The target, a 4a-hydroxytetrahydrobiopterin dehydratase from Bacteroidota: MYWNKEEEKISKEFTFKNFKEALNFVNQVGELAEAMNHHPDILLHDYKKVTISLTSHDKGHVTDRDHQLASKIDALV

The starting binder, an antibody Fv: VH: EVQLQQSGAELVKPGASVKLSCKASGYTSSLSLMHWVKQRPGRGLEWIGRIITKFGTTKYNEKFKSKATLTVDKPSSTAYMQLSSLTSEDSAVYYCARLDLSMDLSLMYWGQGTTLTVSS VL: QAVVTQESALTTSPGETVTLTCRSSTGAIRASNLLNWVQEKPDHLFTGLIGGTSNRNPGVPARFSGSLIGNKAALTITGAQTEDEAIYFCALQYNAFLVFGGGTKLTVL

Co-folded model of the target and the binder:
Amino acid sequence: MYWNKEEEKISKEFTFKNFKEALNFVNQVGELAEAMNHHPDILLHDYKKVTISLTSHDKGHVTDRDHQLASKIDALV
Amino acid sequence: EVQLQQSGAELVKPGASVKLSCKASGYTSSLSLMHWVKQRPGRGLEWIGRIITKFGTTKYNEKFKSKATLTVDKPSSTAYMQLSSLTSEDSAVYYCARLDLSMDLSLMYWGQGTTLTVSS
Amino acid sequence: QAVVTQESALTTSPGETVTLTCRSSTGAIRASNLLNWVQEKPDHLFTGLIGGTSNRNPGVPARFSGSLIGNKAALTITGAQTEDEAIYFCALQYNAFLVFGGGTKLTVL
């Protein structure tokens, strides 16, 4: 599944086996975001689904850093 | 400086299993991937799979899914690859390669390789 | 399945500039592919050279540089030296999968 491009962001929804695996993924994304100093919006919902949204607030649009972080997030799954 | 030390050469018989190791030292990173790679003469480099060292989660190349099992021992910073039901096609040099996802850099560091010979 | 293509062999001379290329069957190579260049010297000595398209690993000489040119990734050696004779692989990431090119044998005469 590809990252959806919306107005000034990209987003992707990930579905896991259960709540624990979804929460583990959230923690993995958090570690990556801290390491890159680039923080996505993270929504854990429906107990096993996680929506990740990325944009560069200082630029007001999606940049190469957003695509790089998206690719690193995809590498976690 | 990141260093990867792999276990020594192995000579094994067909049908056996072997467990290869890769010990990381020289720094700590909050998030890294340990990749495993097969090299045979004239066949280039083949990606076997990777393990996320902090979480133990794995992804495999479909070709190796029933052949290889990746694990990690966090206290010793050692990654392992077990190869099962060995045949002569498994004779190769196997590398571990660490991809550091921290910071803005995506740098790779390589182990020295382990030669596996499967011989009847 | 993605196929990554490199020149099979290139020949250069000491002091010359040489460019190795890496192409993906799936389309243009982008920053999102987290491109790596790796050098193989005799006795299976693998050394990471470039990560993230253009970032040199620590200790890699400044004559090595990485870039994107058109649809391809490029490794440029500015002022090649005899010790640069080696096999060079590119590696591209597609989601969680890593794909290697076939490798380029660089001869420096």

The site was mostly helical and combined two stretches of the target, one around Gln28 to Ala35 and another from Arg65 toward the C-terminus. Numbering here runs sequentially along each chain, without an antibody scheme.

On the first stretch, heavy-chain Leu31 lay against target Leu32, heavy-chain Phe55 covered target Gln28 and Glu31, and heavy-chain Lys54 formed a salt bridge with that glutamate. On the second, heavy-chain Asp104 paired with target Arg65, CDR-H2 reached target Ala75 and Leu76, and CDR-L1 met target Ser71 and Lys72. Heavy-chain Met103 linked the stretches through backbone hydrogen bonds to target Ala35 and Lys72.

Each candidate was a mutation of the best design so far, the incumbent. Nothing was measured in a lab: both the structures and the verdicts came from computer prediction.

## Candidate 1: heavy-chain Ser106Lys

Ser106 in CDR-H3 only grazed target Lys72 before being changed to lysine. The mutation was predicted to be harmless but no help, so the starting design stayed. The lysine could not be placed with confidence, which left little basis for a structural explanation.

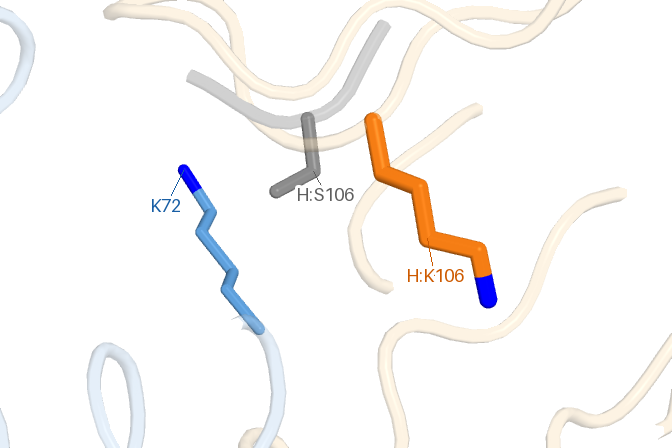
Heavy-chain Ser106Lys near target Lys72, with the old side chain gray, the new one orange and the target blue. The close-ups each come from a single predicted structure, whose polar contacts are dashed; the text goes by what most predictions agree on, which may be fewer bonds.

## Candidate 2: heavy-chain Leu101Phe

Leu101 in CDR-H3 rested against target Lys72 and hydrogen-bonded to it through the backbone. Phenylalanine here was predicted to stabilize the complex, and this candidate became the incumbent. The new residue contacted target Leu32, Lys72 and Ala75, while heavy-chain Leu105 took over the backbone bond to the lysine. The larger ring probably filled the space between the two helices more completely.

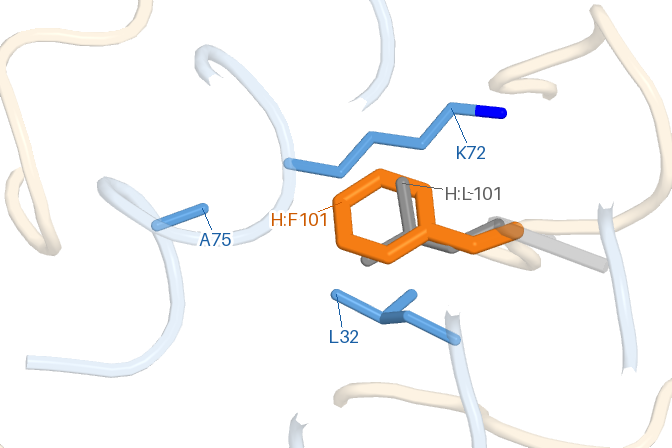
Heavy-chain Leu101Phe with target Leu32, Lys72 and Ala75.

## Candidate 3: light-chain Gln93Tyr

This mutation replaced a CDR-L3 glutamine that sat against target Ala75. It scored below the incumbent and was dropped. The tyrosine made no lasting contact with the target, suggesting that a rigid ring could not follow the path of the slimmer, flexible glutamine.

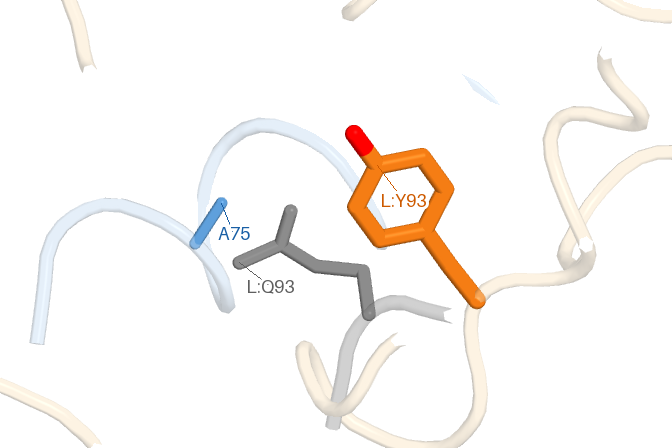
Light-chain Gln93Tyr with target Ala75.

## Candidate 4: heavy-chain Ser30Asp

Ser30 in CDR-H1 brushed target Ala35. Changing it to aspartate was predicted to be harmful, and serine stayed. The aspartate found no steady partner, and heavy-chain Phe55 lost a contact with target Asn27. Placing a negative charge near target Glu31 may have been unfavorable.

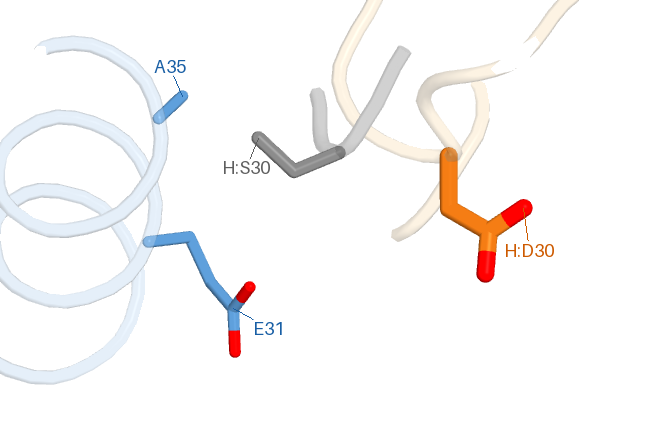
Heavy-chain Ser30Asp with target Glu31 and Ala35.

## Candidate 5: heavy-chain Leu31Thr

Threonine replaced the CDR-H1 leucine that leaned on target Leu32. The mutation was predicted to destabilize the complex and was not kept. Threonine lost that contact and only skimmed target Glu31 and Leu76. It was probably too short and polar to cover this partly hydrophobic patch.

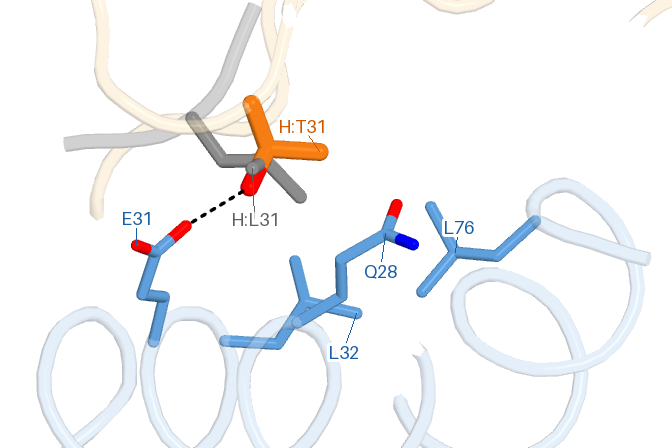
Heavy-chain Leu31Thr with target Gln28, Glu31, Leu32 and Leu76.

## Candidate 6: light-chain Leu34Tyr

Leu34 in CDR-L1 lay across target Ser71 and Lys72. With tyrosine there, the candidate scored below the incumbent. The ring kept only the serine contact. Although light-chain Gln93 gained a hydrogen bond to that serine's backbone, the heavy chain lost its Met103 backbone bond to target Ala35, its Asp104 salt bridge to target Arg65 and its Phe55 contact with target Asn27. The added bulk seemed to disturb how the whole antibody sat.

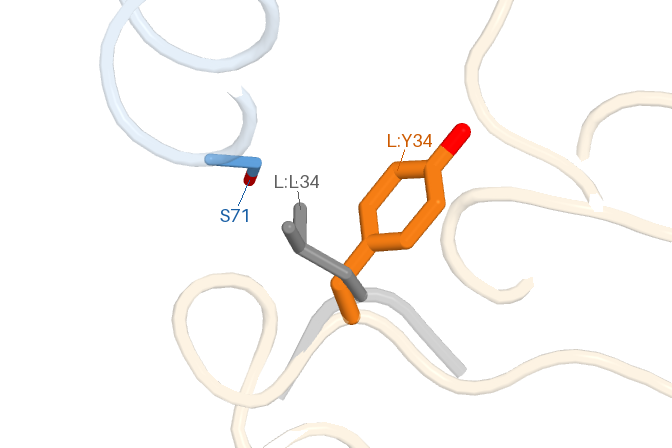
Light-chain Leu34Tyr with target Ser71, the old binder overlaid on the new pose.

## Candidate 7: light-chain Ala31Arg

Ala31 in CDR-L1 made only glancing contact with target Ser71. Arginine in its place scored about level with the incumbent and was not adopted. It reached target Asp64, but the contact was packing rather than a salt bridge. Such a peripheral contact may have barely repaid the cost of ordering a long side chain.

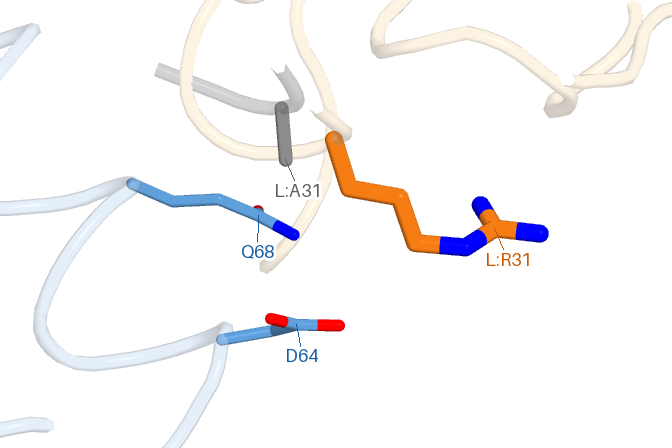
Light-chain Ala31Arg with target Asp64 and Gln68, the old binder overlaid on the new pose.

## Candidate 8: heavy-chain Leu31Met

The CDR-H1 leucine against target Leu32 was now changed to methionine. This scored far above the incumbent and was carried forward alongside heavy-chain Phe101. Methionine contacted both Glu31 and Leu32 of the target, and heavy-chain Thr57 gained a hydrogen bond to target Asn24. In exchange, heavy-chain Ile52 came off target Leu76 and light-chain Leu34 came off target Lys72. A longer, unbranched hydrophobic side chain probably followed the helix surface better than leucine or threonine.

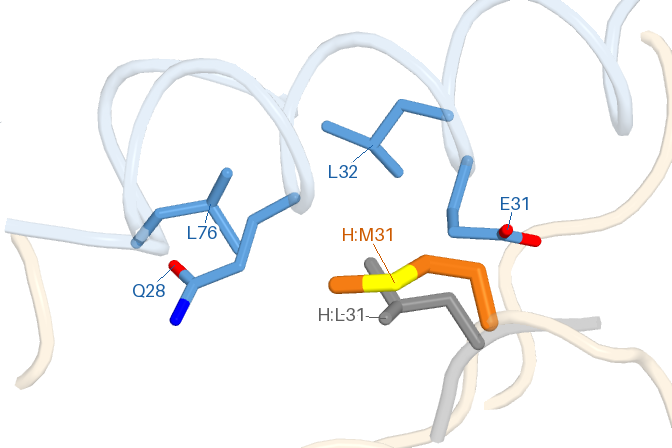
Heavy-chain Leu31Met with target Gln28, Glu31, Leu32 and Leu76.

## Candidate 9: light-chain Asn95Gly

Asn95 in CDR-L3 lightly touched target Asp74, Ala75 and Val77. Removing its side chain was predicted to be very harmful, so asparagine stayed. Glycine still grazed the first two, but heavy-chain Thr57 lost its bond to target Asn24 and heavy-chain Phe101 left target Ala75. Packing gained elsewhere, on target Asn37, Lys72 and Leu76, did not compensate. The small local change hardly explained the penalty, though glycine may have loosened the loop.

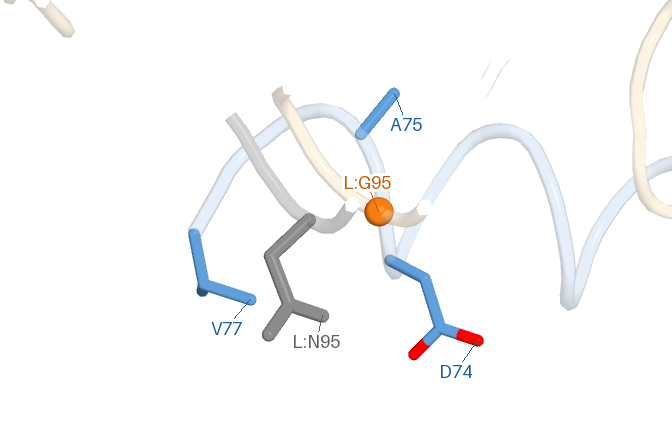
Light-chain Asn95Gly with target Asp74, Ala75 and Val77.

## Candidate 10: light-chain Ala96Trp

The neighboring Ala96 also skimmed target Asp74, Ala75 and Val77. Tryptophan there was predicted to destabilize the complex strongly and was rejected. It settled against target Val77, and heavy-chain Met103 picked up target Asn37, but heavy-chain Phe101 again lost target Ala75. The large indole may have crowded the target's C-terminal end away from CDR-H3.

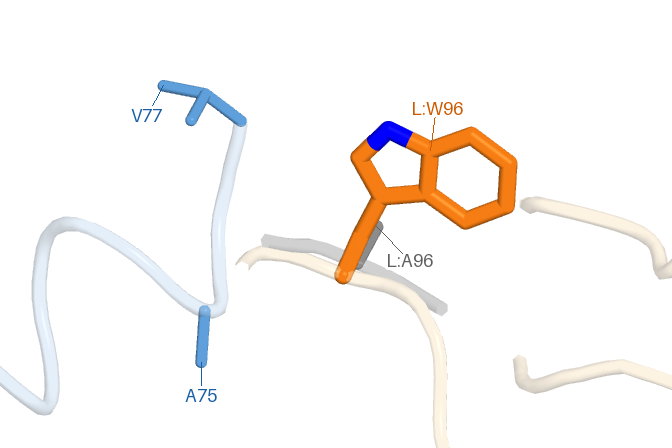
Light-chain Ala96Trp with target Ala75 and Val77.

## Candidate 11: light-chain Asn33Ser

Asn33 in CDR-L1 had no consistent contact with the target. Shrinking it to serine was predicted to be helpful, and the mutation joined the incumbent. Serine made no steady contact either, but light-chain Ser32 now met target His67 and recovered its original backbone bond to target Ser71, while light-chain Leu34 returned to target Lys72. The benefit was probably indirect, with the smaller residue letting its neighbors settle onto the helix.

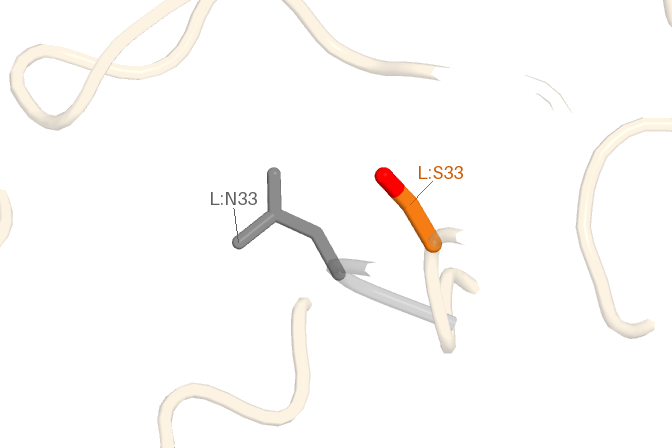
Light-chain Asn33Ser, the old binder overlaid on the new pose, with no target residue near enough to draw.

## Candidate 12: light-chain Ser32Val

Ser32 in CDR-L1 touched target His67 and bonded through its backbone to target Ser71. Valine was predicted to make little difference, leaving the incumbent in place. It preserved both interactions and added contact with target Gln68. The backbone bond, available to either residue, probably mattered more than the side chain.

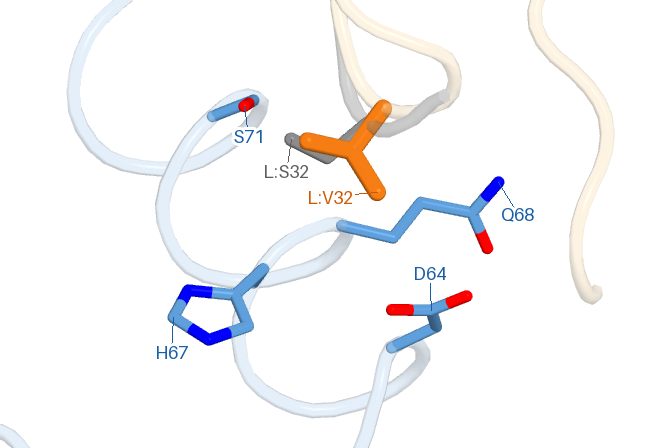
Light-chain Ser32Val with target Asp64, His67, Gln68 and Ser71.

## Candidate 13: heavy-chain Phe55Arg

Phe55 in CDR-H2 spread over target Asn27, Gln28 and Glu31. The arginine version scored far below the incumbent. It kept only the glutamine contact and formed no salt bridge with the glutamate. Meanwhile, heavy-chain Arg50 moved a hydrogen bond from the backbone of target Leu76 to that of Val77. A complementary charge apparently could not replace the broad face of the ring, even on this polar surface.

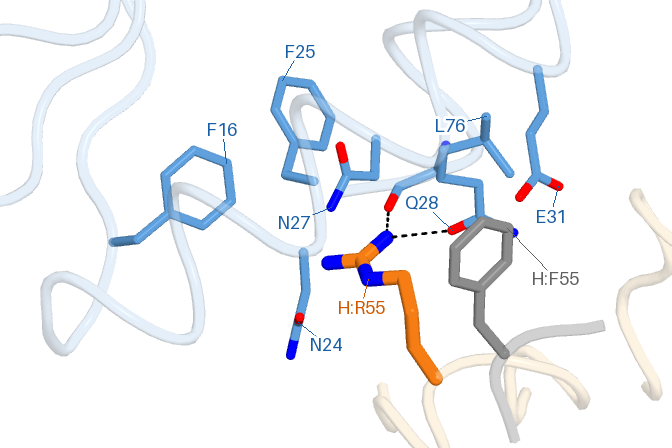
Heavy-chain Phe55Arg with target residues including Asn24, Asn27, Gln28 and Glu31.

## Candidate 14: heavy-chain Met103Tyr

Met103 in CDR-H3 used its backbone to hydrogen-bond with target Ala35 and Lys72. The switch to tyrosine was predicted to be harmless, with no gain to carry forward. Both bonds survived, suggesting that this position contributed mainly through the placement of its main chain.

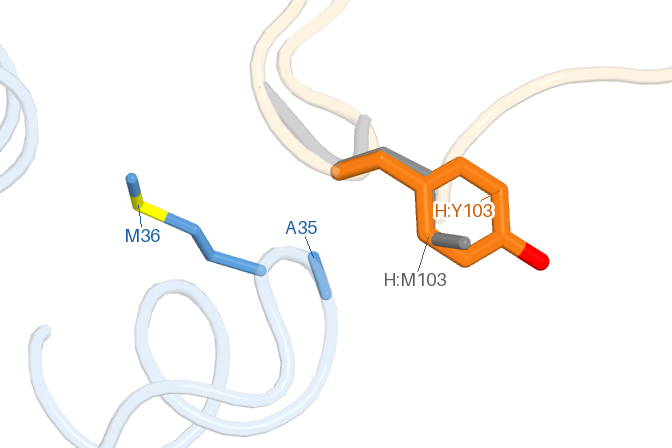
Heavy-chain Met103Tyr with target Ala35 and Met36.

## Candidate 15: light-chain Leu34Phe

Phenylalanine replaced the CDR-L1 leucine lying on target Ser71 and Lys72. It was predicted to destabilize the complex, and leucine stayed. The ring scarcely reached the serine, and the binder shifted. CDR-H3 gained contacts with target Ala35, Arg65 and Lys72, while CDR-H2 lost interactions with target Asn24, Asn27 and Leu76. Since tyrosine had also scored lower, aromatic bulk was a likelier problem than its hydroxyl.

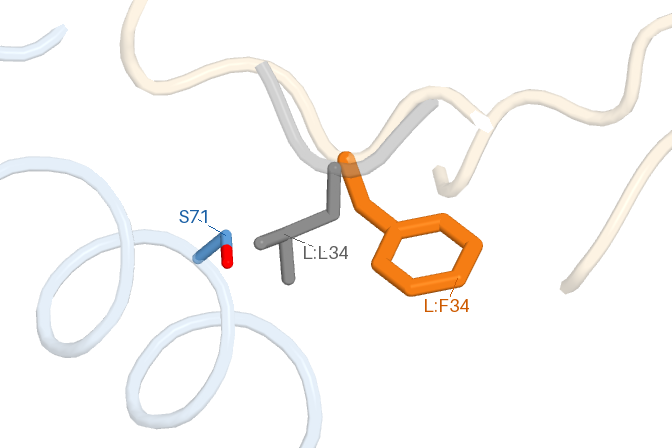
Light-chain Leu34Phe with target Ser71, the old binder overlaid on the new pose.

## Candidate 16: heavy-chain Arg50Ile

Arg50 in CDR-H2 hydrogen-bonded to the backbone of target Ala75 and Leu76. Isoleucine was predicted to be very harmful and was discarded. It made no stable contact, and the pose moved. Other heavy-chain residues picked up target Asp74, Ala75 and Leu76, but heavy-chain Thr57 lost its bonds to target Asn24 and Gln28, and heavy-chain Phe55 left target Asn27. Arginine had probably anchored the pose by capping exposed carbonyls at the helix end.

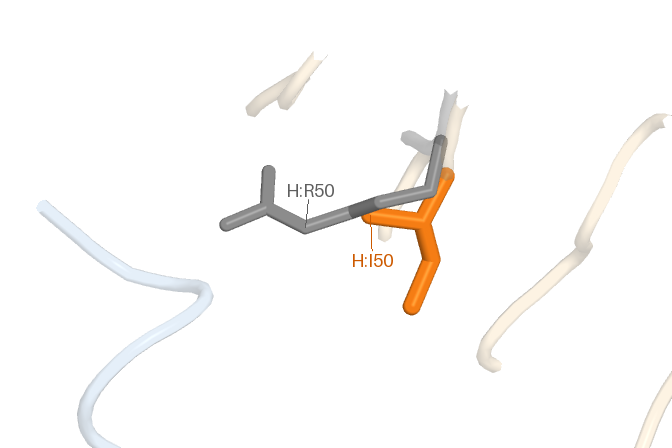
Heavy-chain Arg50Ile, the old binder overlaid on the new pose, with no target residue near enough to draw.

## Candidate 17: heavy-chain Arg50Trp

The same arginine, bonded to the backbone of target Ala75 and Leu76, was next changed to tryptophan. This candidate also scored far below the incumbent. The indole rested on target Ala75 but reproduced neither hydrogen bond, and heavy-chain Thr57 lost its bond to target Asn24. Size alone seemed no substitute for arginine's charge and hydrogen-bond donors.

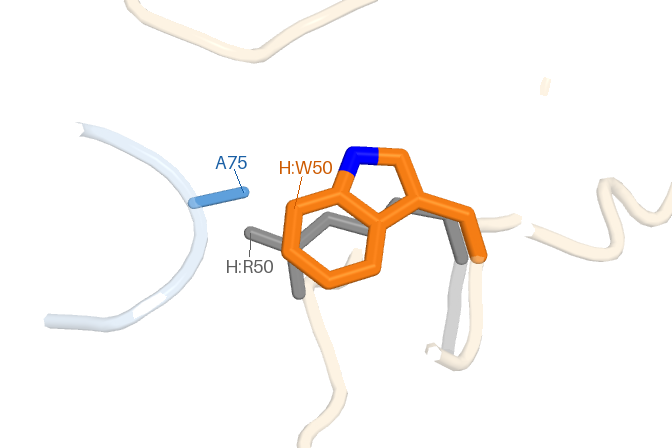
Heavy-chain Arg50Trp with target Ala75, the old binder overlaid on the new pose.

## Candidate 18: heavy-chain Phe55Met

Methionine replaced the CDR-H2 ring covering target Asn27, Gln28 and Glu31. The mutation was predicted to destabilize the complex greatly, and the incumbent stood. Like arginine, methionine held only the glutamine, and the bond from heavy-chain Thr57 to target Asn24 disappeared. Together, the two substitutions suggested that a flat aromatic shape mattered here beyond simple hydrophobicity.

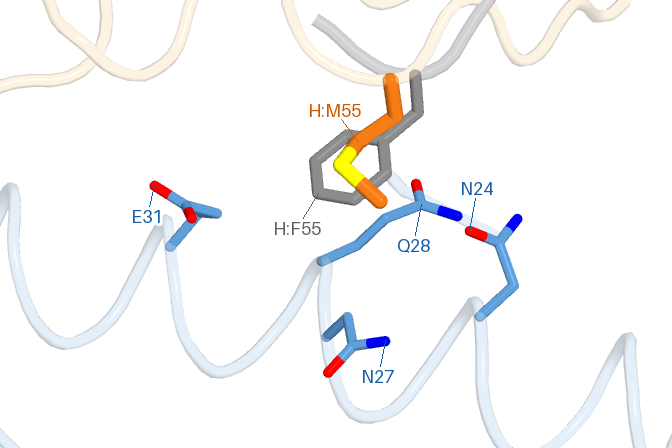
Heavy-chain Phe55Met with target Asn24, Asn27, Gln28 and Glu31.

## The resulting design and its lessons

The best design was candidate 11, which combined heavy-chain Leu31Met and Leu101Phe with light-chain Asn33Ser. It scored far above the start, and its interface was predicted with confidence.

Its sequence: VH: EVQLQQSGAELVKPGASVKLSCKASGYTSSMSLMHWVKQRPGRGLEWIGRIITKFGTTKYNEKFKSKATLTVDKPSSTAYMQLSSLTSEDSAVYYCARLDFSMDLSLMYWGQGTTLTVSS VL: QAVVTQESALTTSPGETVTLTCRSSTGAIRASSLLNWVQEKPDHLFTGLIGGTSNRNPGVPARFSGSLIGNKAALTITGAQTEDEAIYFCALQYNAFLVFGGGTKLTVL

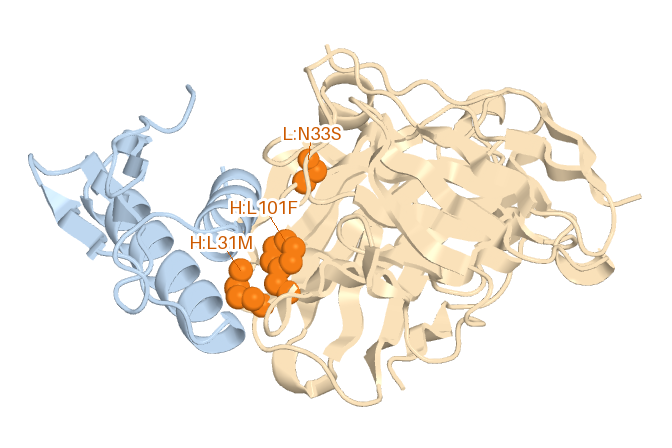
The whole final complex, with the target pale blue, the binder pale orange and side chains that differ from the start as orange spheres.

The predictions favored a heavy chain that spanned both helices with well-fitted side chains. That meant a long, flexible methionine at position 31 against target Glu31 and Leu32, phenylalanine at 101 between target Leu32 and Lys72, and another phenylalanine at 55 across target Asn27, Gln28 and Glu31. They also strongly favored arginine at heavy-chain 50, bonding to the backbone of target Ala75 and Leu76.

Around these, heavy-chain Lys54 and Asp104 formed salt bridges with target Glu31 and Arg65, and heavy-chain Thr57 bonded to target Asn24 and Gln28, though none was tested by mutation. Heavy-chain 103 and light-chain 32 bonded through their backbones, and each tolerated the one substitution tried.

In the light chain, the predictions favored modest size: serine at 33, leucine at 34, glutamine at 93, asparagine at 95 and alanine at 96. They argued against aromatic rings at light-chain 34, 93 and 96 and glycine at 95. In the heavy chain, they argued against aspartate at 30, a short polar residue at 31, and giving up either the arginine at 50 or the ring at 55.